# Substitutions in a nanobody modelled against a bacterial response regulator

The target was a response regulator from a bacterial two-component system, and the sequence used may represent one domain of the protein.

Target sequence: MGNETVHVIIIDDEDMVRINLADFLEDEGYVVSHVKSGEEGLELIKKQAYNVAIVDMRLPGIDGNTFILKACAVQPALKYLIHTGSADYTLPEELKMLGICPASILYKPVQDMDIIKAGVVNLLR

Starting nanobody (VHH) sequence: DVQLVESGGGLVQPGGSLRLSCAASESIAGINILAWYRQGPGEQRELVAVITDDGIAHYADSVKGRFTISRDNAKNMVYLLMSNLRPEDTAVYYCNRSRDAPWGQGTQVTVSS

This is the structural model for those sequences.
Amino acid sequence: MGNETVHVIIIDDEDMVRINLADFLEDEGYVVSHVKSGEEGLELIKKQAYNVAIVDMRLPGIDGNTFILKACAVQPALKYLIHTGSADYTLPEELKMLGICPASILYKPVQDMDIIKAGVVNLLR
Amino acid sequence: DVQLVESGGGLVQPGGSLRLSCAASESIAGINILAWYRQGPGEQRELVAVITDDGIAHYADSVKGRFTISRDNAKNMVYLLMSNLRPEDTAVYYCNRSRDAPWGQGTQVTVSS
Repeated sequence: MGNETVHVIIIDDEDMVRINLADFLEDEGYVVSHVKSGEEGLELIKKQAYNVAIVDMRLPGIDGNTFILKACAVQPALKYLIHTGSADYTLPEELKMLGICPASILYKPVQDMDIIKAGVVNLLR
Repeated sequence: DVQLVESGGGLVQPGGSLRLSCAASESIAGINILAWYRQGPGEQRELVAVITDDGIAHYADSVKGRFTISRDNAKNMVYLLMSNLRPEDTAVYYCNRSRDAPWGQGTQVTVSS
């Protein structure tokens, strides 16, 4: 990867959360796509490659867990940062089986947006 | 709650094959994720394979390339085709929606020469 541009996709149905996160990451130099549903997210990843997906676990239609299970079949190299408002969320076994770590879970609200940037950097190391 | 009943276990020689079946009491078409687990002697129950409602499957590293999970929504069935079986695959096998849902009795698979 070296000096290649990092492409991020955000799947989050909360407009203010999604747009603020996209604006922050664009200001940090990432190329950002964002969608309101897991279904829309799956359509985008069929058309273009991403390095990181930031996934809200509670979505209309398919949930974030189901999104990740399906997305791994489309882009096996895609990395995941889970962004959830569920304070009691723990990583289910099917996501652990894909190699996703509990350190990839960020609970809403994130107090400092630099925490999200650090999460992206850590996933790409 | 949907009841899931496992069957198809048995005694098989190393290198052999078995097909496990899981019959659901209600429609599985709306169940996004179904899975097979196993529990070997003295071990904790471990996830073996998972399948989404539209047929996307994932496998534990220990069974990749040897096991195939499938589902037939019309028949309310989930299957596990096990090939090239090894003694370490000996376990009681369970079908479930999640670790937190009620467990069936399971079906015993024994791989022994």

The site was a helical surface of the target formed by Thr66, Leu69, Lys70, Cys72, Ala73, Glu93, Glu94, Met97 and Leu98. It combined a nonpolar patch with a positive lysine and a pair of negative glutamates.

All structures were predicted, and each outcome came from comparing computed interfaces rather than from measurement. Each variant was made from, and compared with, the best design so far, called the parent sequence. Residues were numbered sequentially along each chain, without an antibody numbering scheme.

## 1. Asp54 to Ser

In the nanobody's CDR2 loop, Asp54 lay against target Lys70 and formed a salt bridge with it. Substituting Ser weakened the modelled interaction. The variant could not be placed reliably on the target, but serine is uncharged, so loss of the ion pair probably contributed.

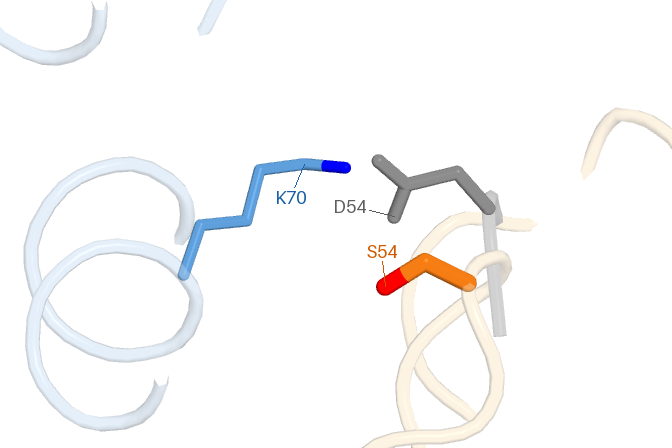
Asp54 to Ser beside target Lys70, with the old side chain in gray, the new one in orange and target residues in blue, as in all the close-ups. Throughout, dashed lines are the polar contacts of just the one model drawn; the discussion ignores those that don't recur across predictions.

## 2. Ile56 to Leu

Ile56, also in CDR2, rested on target Lys70 and Ala73. With Leu in its place, the modelled interaction was weaker, and the binding geometry became uncertain. The two residues are equally large and similarly hydrophobic, which suggested that the position of the side-chain branch mattered.

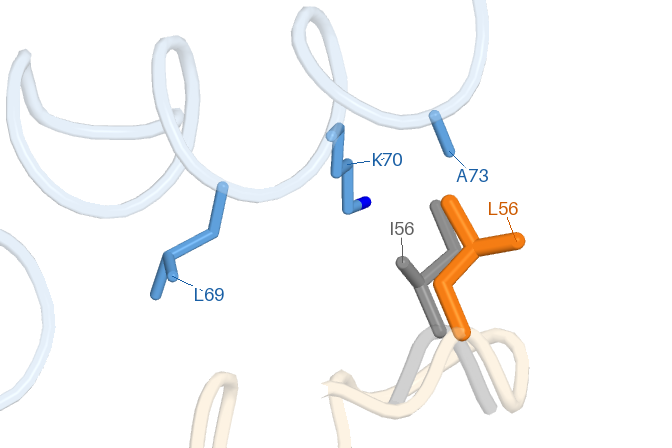
Ile56 to Leu, shown with target Leu69, Lys70 and Ala73.

## 3. Thr52 to Asp and Asp54 to Gln

This variant changed two CDR2 residues: Thr52, which touched target Leu69 and Lys70, and Asp54, the partner of Lys70. The modelled interaction became much weaker, with no dependable arrangement of the complex. Placing a charge beside nonpolar Leu69 and removing one beside Lys70 were both plausible costs, but they could not be separated here.

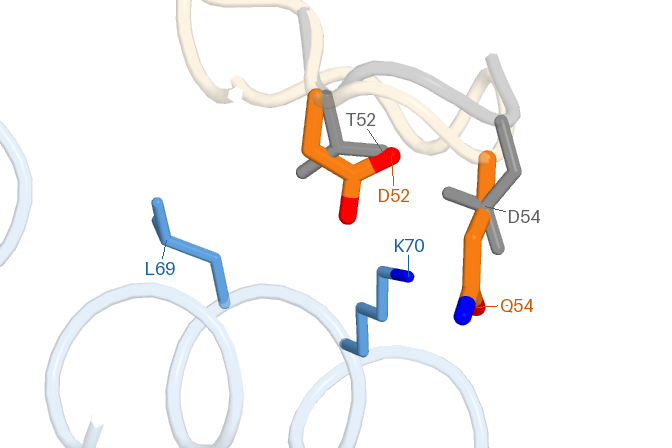
Thr52 to Asp and Asp54 to Gln near target Leu69 and Lys70, with the variant laid onto the parent's pose.

## 4. Asp54 to Ile

Nanobody Asp54, which both touched and paired with target Lys70, was replaced by Ile. A large weakening of the modelled interaction followed, and the new contacts could not be assigned. Isoleucine could in principle lie along the lysine's hydrocarbon stem, but it offers nothing to the charged tip.

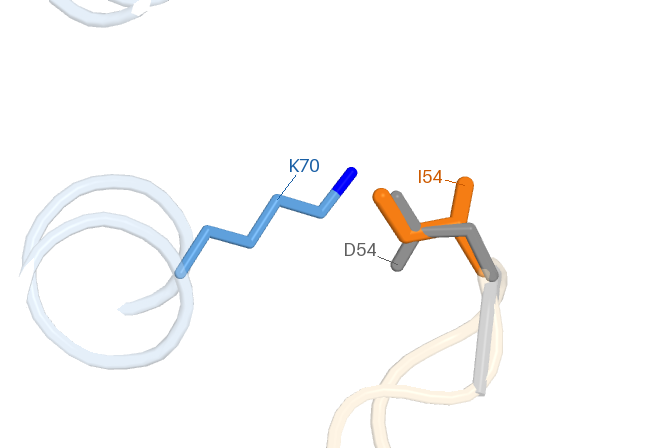
Asp54 to Ile beside target Lys70, with the variant superimposed on the parent's pose.

## 5. Ile33 to Met and Tyr59 to Phe

Ile33 in CDR1 sat against target Leu69, while Tyr59 in CDR2 only grazed target Met97. Changing them to Met and Phe strengthened the modelled interaction, and this variant became the parent sequence.

Met33 kept the Leu69 contact and also reached target Glu94. Phe59 remained marginal to the interface, and nanobody His58 stopped packing against Leu69. The longer, flexible methionine may have bridged the site better, although neither substitution was tested alone.

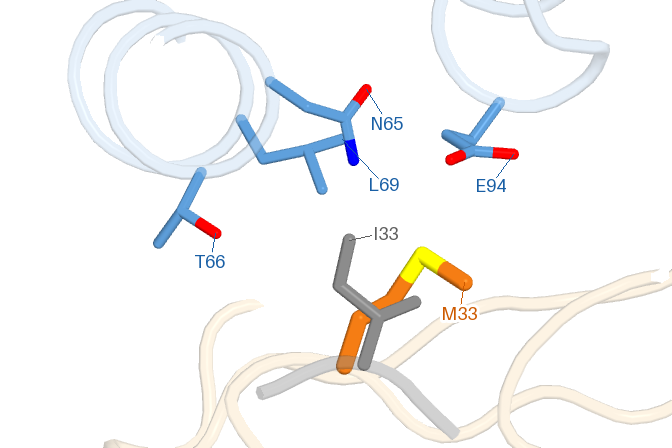
Ile33 to Met, shown with target Asn65, Thr66, Leu69 and Glu94.

## 6. Asp54 to Asn

In the new parent sequence, Asp54 still formed its salt bridge with target Lys70. The Asn variant had a far weaker modelled interaction and no well-defined binding mode. Because asparagine nearly matches aspartate in shape but is neutral, the result pointed to charge as one requirement here.

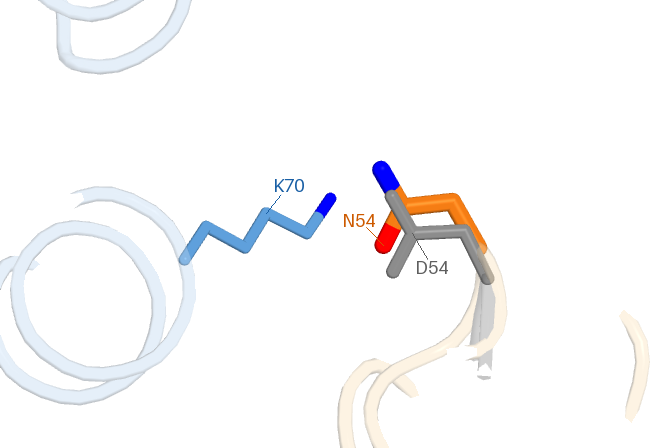
Asp54 to Asn next to target Lys70.

## 7. Asn32 to Tyr

Asn32 in CDR1, which contacted target Thr66, was changed to Tyr. The modelled interaction weakened sharply, leaving the nanobody's placement in doubt. This edge of the site may have had too little room for an aromatic ring.

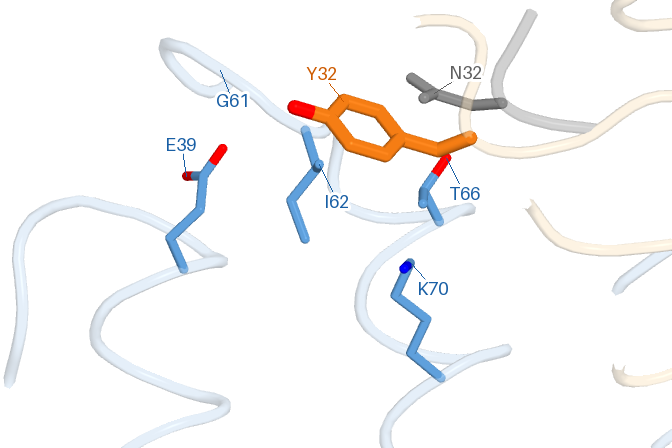
Asn32 to Tyr, shown with target Glu39, Gly61, Ile62, Thr66 and Lys70.

## 8. His58 to Lys

His58 in CDR2 made a hydrogen bond to the backbone of target Leu69 and leaned on target Leu98. Replacing it with Lys made the modelled interaction much weaker. No trustworthy structure emerged, but a flexible, charged chain seemed a poor substitute for a compact ring held among nonpolar residues.

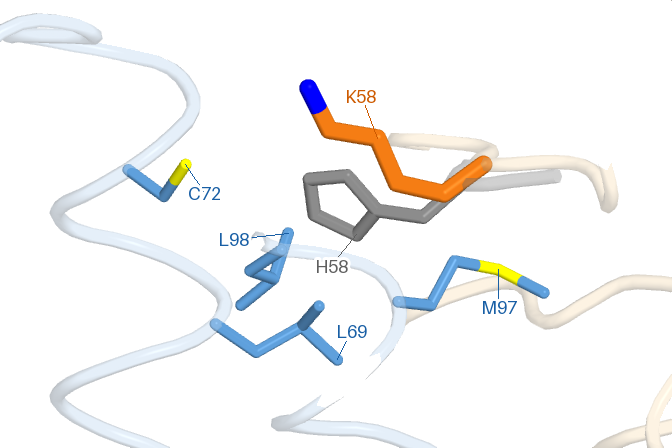
His58 to Lys among target Leu69, Cys72, Met97 and Leu98.

## 9. Asp53 to Asn and Arg99 to Lys

Asp53 in CDR2 formed a salt bridge with target Lys70, and Arg99 in CDR3 formed another with target Glu93. When they became Asn and Lys, the modelled interaction was far weaker and the complex was poorly determined. Lys retained the positive charge whereas Asn removed a negative one, making position 53 the likelier cause, though this was not isolated.

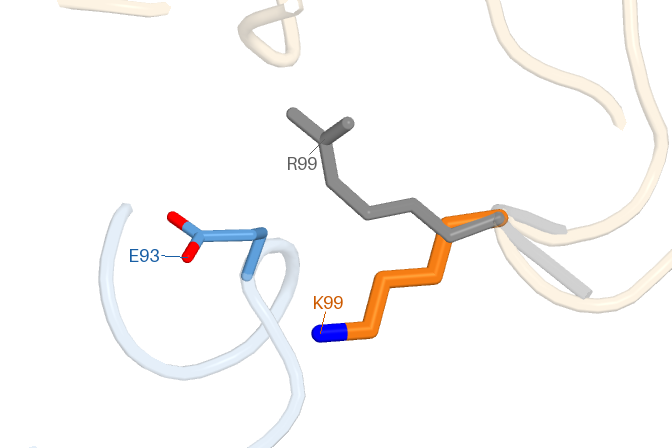
Arg99 to Lys beside target Glu93.

## 10. His58 to Leu

Leu was substituted for nanobody His58, which bonded to the target's Leu69 backbone and touched its Leu98. The modelled interaction lost much of its strength, and no reliable contacts could be read. Leucine suits nonpolar surroundings but has no side-chain hydrogen-bond donor, so hydrophobicity alone appeared insufficient.

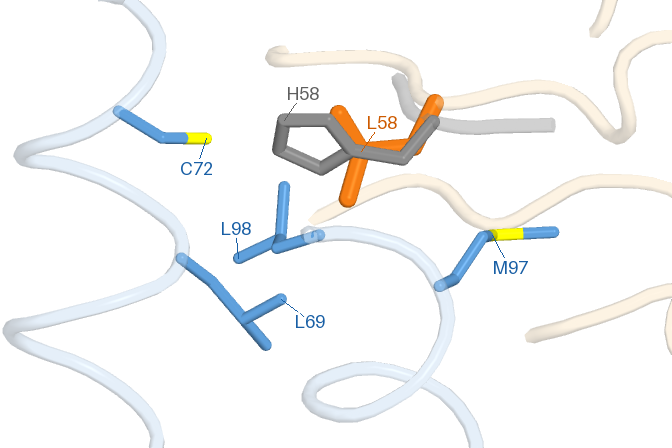
His58 to Leu, shown with target Leu69, Cys72, Met97 and Leu98.

## 11. Thr52 to Glu and Asp54 to Pro

Nanobody Thr52, lying on target Leu69 and Lys70, was changed to Glu, and Asp54, paired with Lys70, was changed to Pro. Together they greatly weakened the modelled interaction, and the prediction did not settle on a clear orientation. Glutamate may have been too long and polar for position 52, while proline removed a charge and could have distorted the loop.

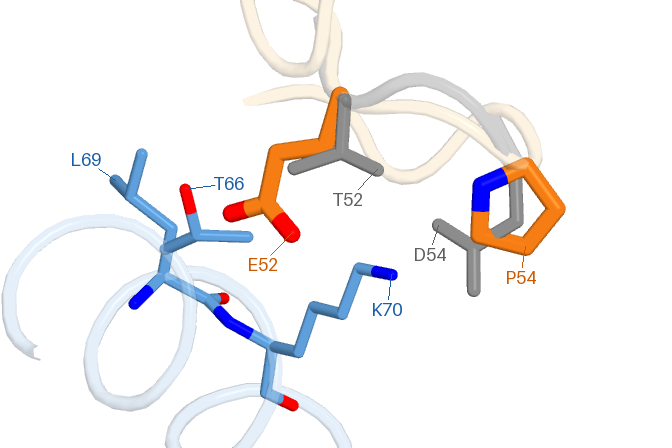
Thr52 to Glu and Asp54 to Pro near target Thr66, Leu69 and Lys70, with the variant laid onto the parent's pose.

## 12. Ile56 to Leu

Nanobody Ile56, still against target Lys70 and Ala73, was changed to Leu in the parent sequence carrying Met33 and Phe59. This time the modelled interaction was much weaker, again without a secure placement. Losses in both backgrounds supported a preference for isoleucine, which branches closer to the backbone.

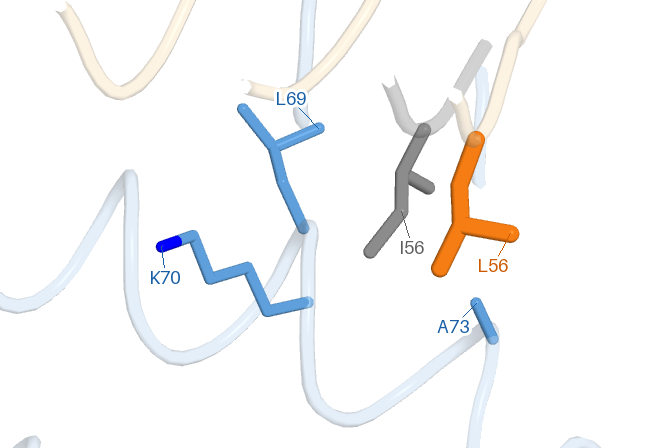
Ile56 to Leu near target Leu69, Lys70 and Ala73.

## 13. Arg99 to Ser

Arg99 in CDR3, the salt-bridge partner of target Glu93, was shortened to Ser. The modelled interaction grew stronger, and the substitution was carried forward.

Ser99 made no persistent contact with the target, while nanobody His58 regained its packing against target Leu69. The salt bridge was therefore dispensable in the prediction. Exposed ion pairs often contribute little, and removing the long arginine may have let the nanobody seat better.

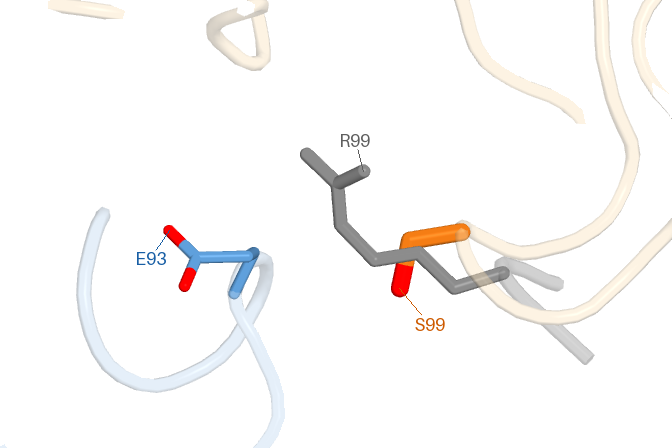
Arg99 to Ser beside target Glu93.

## 14. Ser98 to Asp

Ser98 in CDR3 had no consistent contact with the target. Changing it to Asp gave a weaker modelled interaction. Asp98 also stayed clear of the target, so direct contacts did not explain the loss.

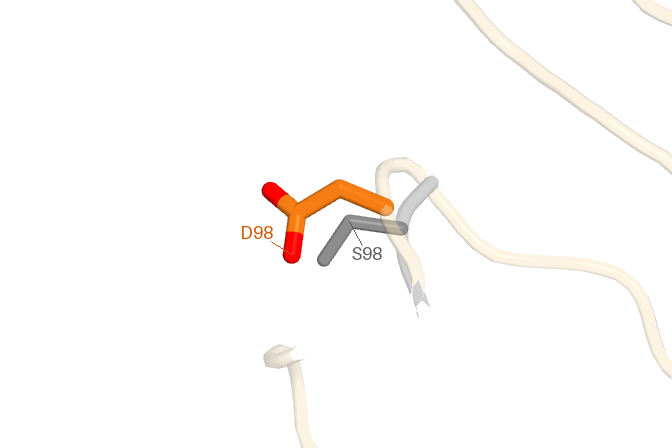
Ser98 to Asp, with no target residue close enough to be drawn.

## 15. Asp54 to Gln

Nanobody Asp54, still paired with target Lys70, was changed to Gln, now as a single substitution. The modelled interaction was far weaker, and the variant's position on the target was unresolved. Glutamine is both neutral and longer, and either difference could have mattered. This substitution might alone have accounted for the loss in variant 3, leaving the effect of Asp at position 52 unknown.

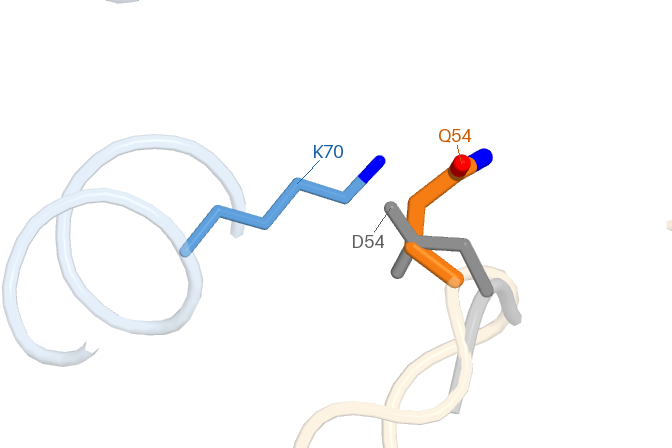
Asp54 to Gln beside target Lys70, with the variant overlaid on the parent's pose.

## 16. Leu34 to Met

Leu34 in CDR1, which made no lasting contact with the target, was replaced by Met. A stronger modelled interaction resulted, and the variant became the parent sequence. Met34 did not engage the target either, so contacts offered no explanation. An indirect effect on the loop carrying nanobody Asn32 and Met33 was possible.

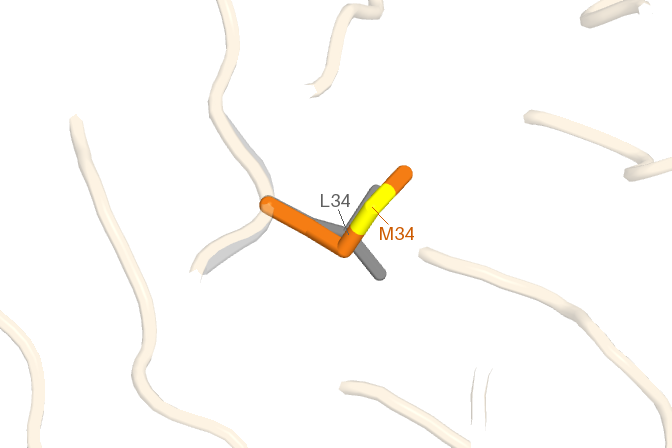
Leu34 to Met, with no target residue near enough to be shown.

## 17. Asp54 to Glu

Substituting Glu lengthened nanobody Asp54, the salt-bridge partner of target Lys70, by one methylene group. The modelled interaction became much weaker. Glu54 nevertheless kept the salt bridge and also packed against Lys70, so no lost contact accounted for the result. Taken with the other substitutions here, this suggested that the position needed aspartate's short reach as well as its charge.

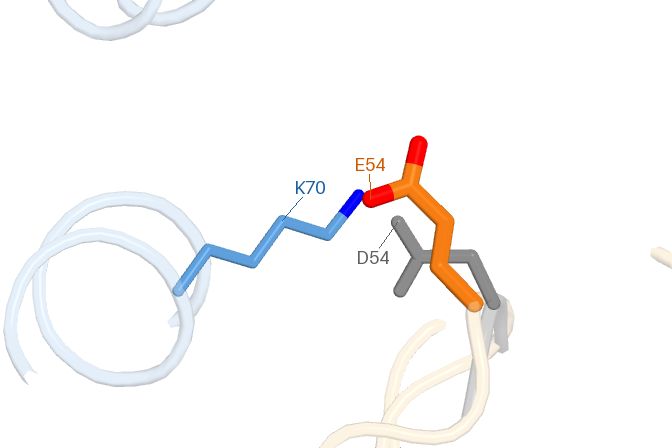
Asp54 to Glu next to target Lys70.

## 18. His58 to Asn

In this parent sequence, nanobody His58 bonded to the backbone of target Leu69 and touched target Leu98. With Asn, the modelled interaction weakened greatly and no credible binding mode was found. Asparagine can donate a hydrogen bond but is smaller and lacks a ring. The Lys, Leu and Asn variants together implied that histidine supplied both a well-placed donor and a packing surface.

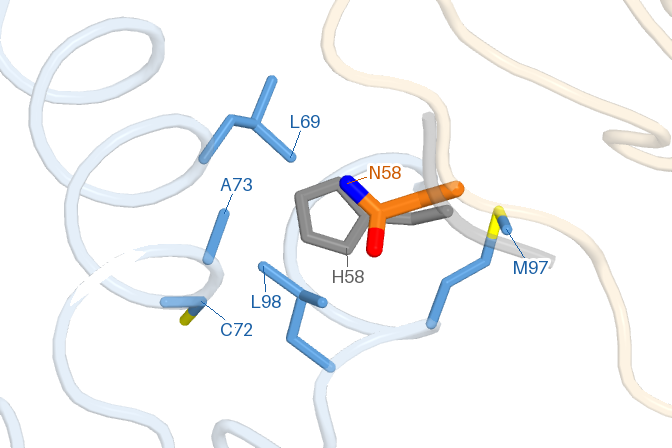
His58 to Asn among target Leu69, Cys72, Ala73, Met97 and Leu98.

## Final design and preferences of the site

The best design was variant 16, which carried Ile33 to Met, Leu34 to Met, Tyr59 to Phe and Arg99 to Ser. Its modelled interaction was far stronger than that of the starting nanobody, and its interface was predicted with confidence.

Final sequence: DVQLVESGGGLVQPGGSLRLSCAASESIAGINMMAWYRQGPGEQRELVAVITDDGIAHFADSVKGRFTISRDNAKNMVYLLMSNLRPEDTAVYYCNRSSDAPWGQGTQVTVSS

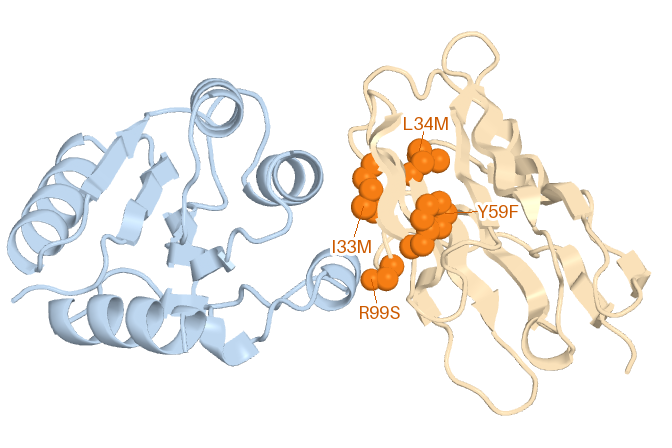
The final complex, with the target in pale blue, the nanobody in pale orange and the side chains that differ from the start as orange spheres.

The predictions favored a CDR2 loop fitted closely around target Leu69 and Lys70. Nanobody Asp53 and Asp54 both paired with Lys70, Thr52 touched Leu69 and Lys70, and Ile56 covered Lys70 and Ala73. His58 joined a hydrogen bond to the Leu69 backbone with packing on target Leu98. The evidence was firmest for a short acid at position 54, isoleucine at 56 and histidine at 58, since positions 52 and 53 were only changed alongside others.

Around this core, nanobody Asn32 met target Thr66, and Met33 spanned target Leu69 and Glu94. Two unvaried nonpolar nanobody residues completed the interface: framework Leu47 on target Glu93, Glu94 and Met97, and Val50 on Met97. Away from direct contact, the predictions preferred Met to Leu at nanobody position 34 and Ser to Arg at 99, with no need for a salt bridge to Glu93. They disfavored a bulky ring at 32, an acid at 98, and even conservative substitutions at 54 and 56.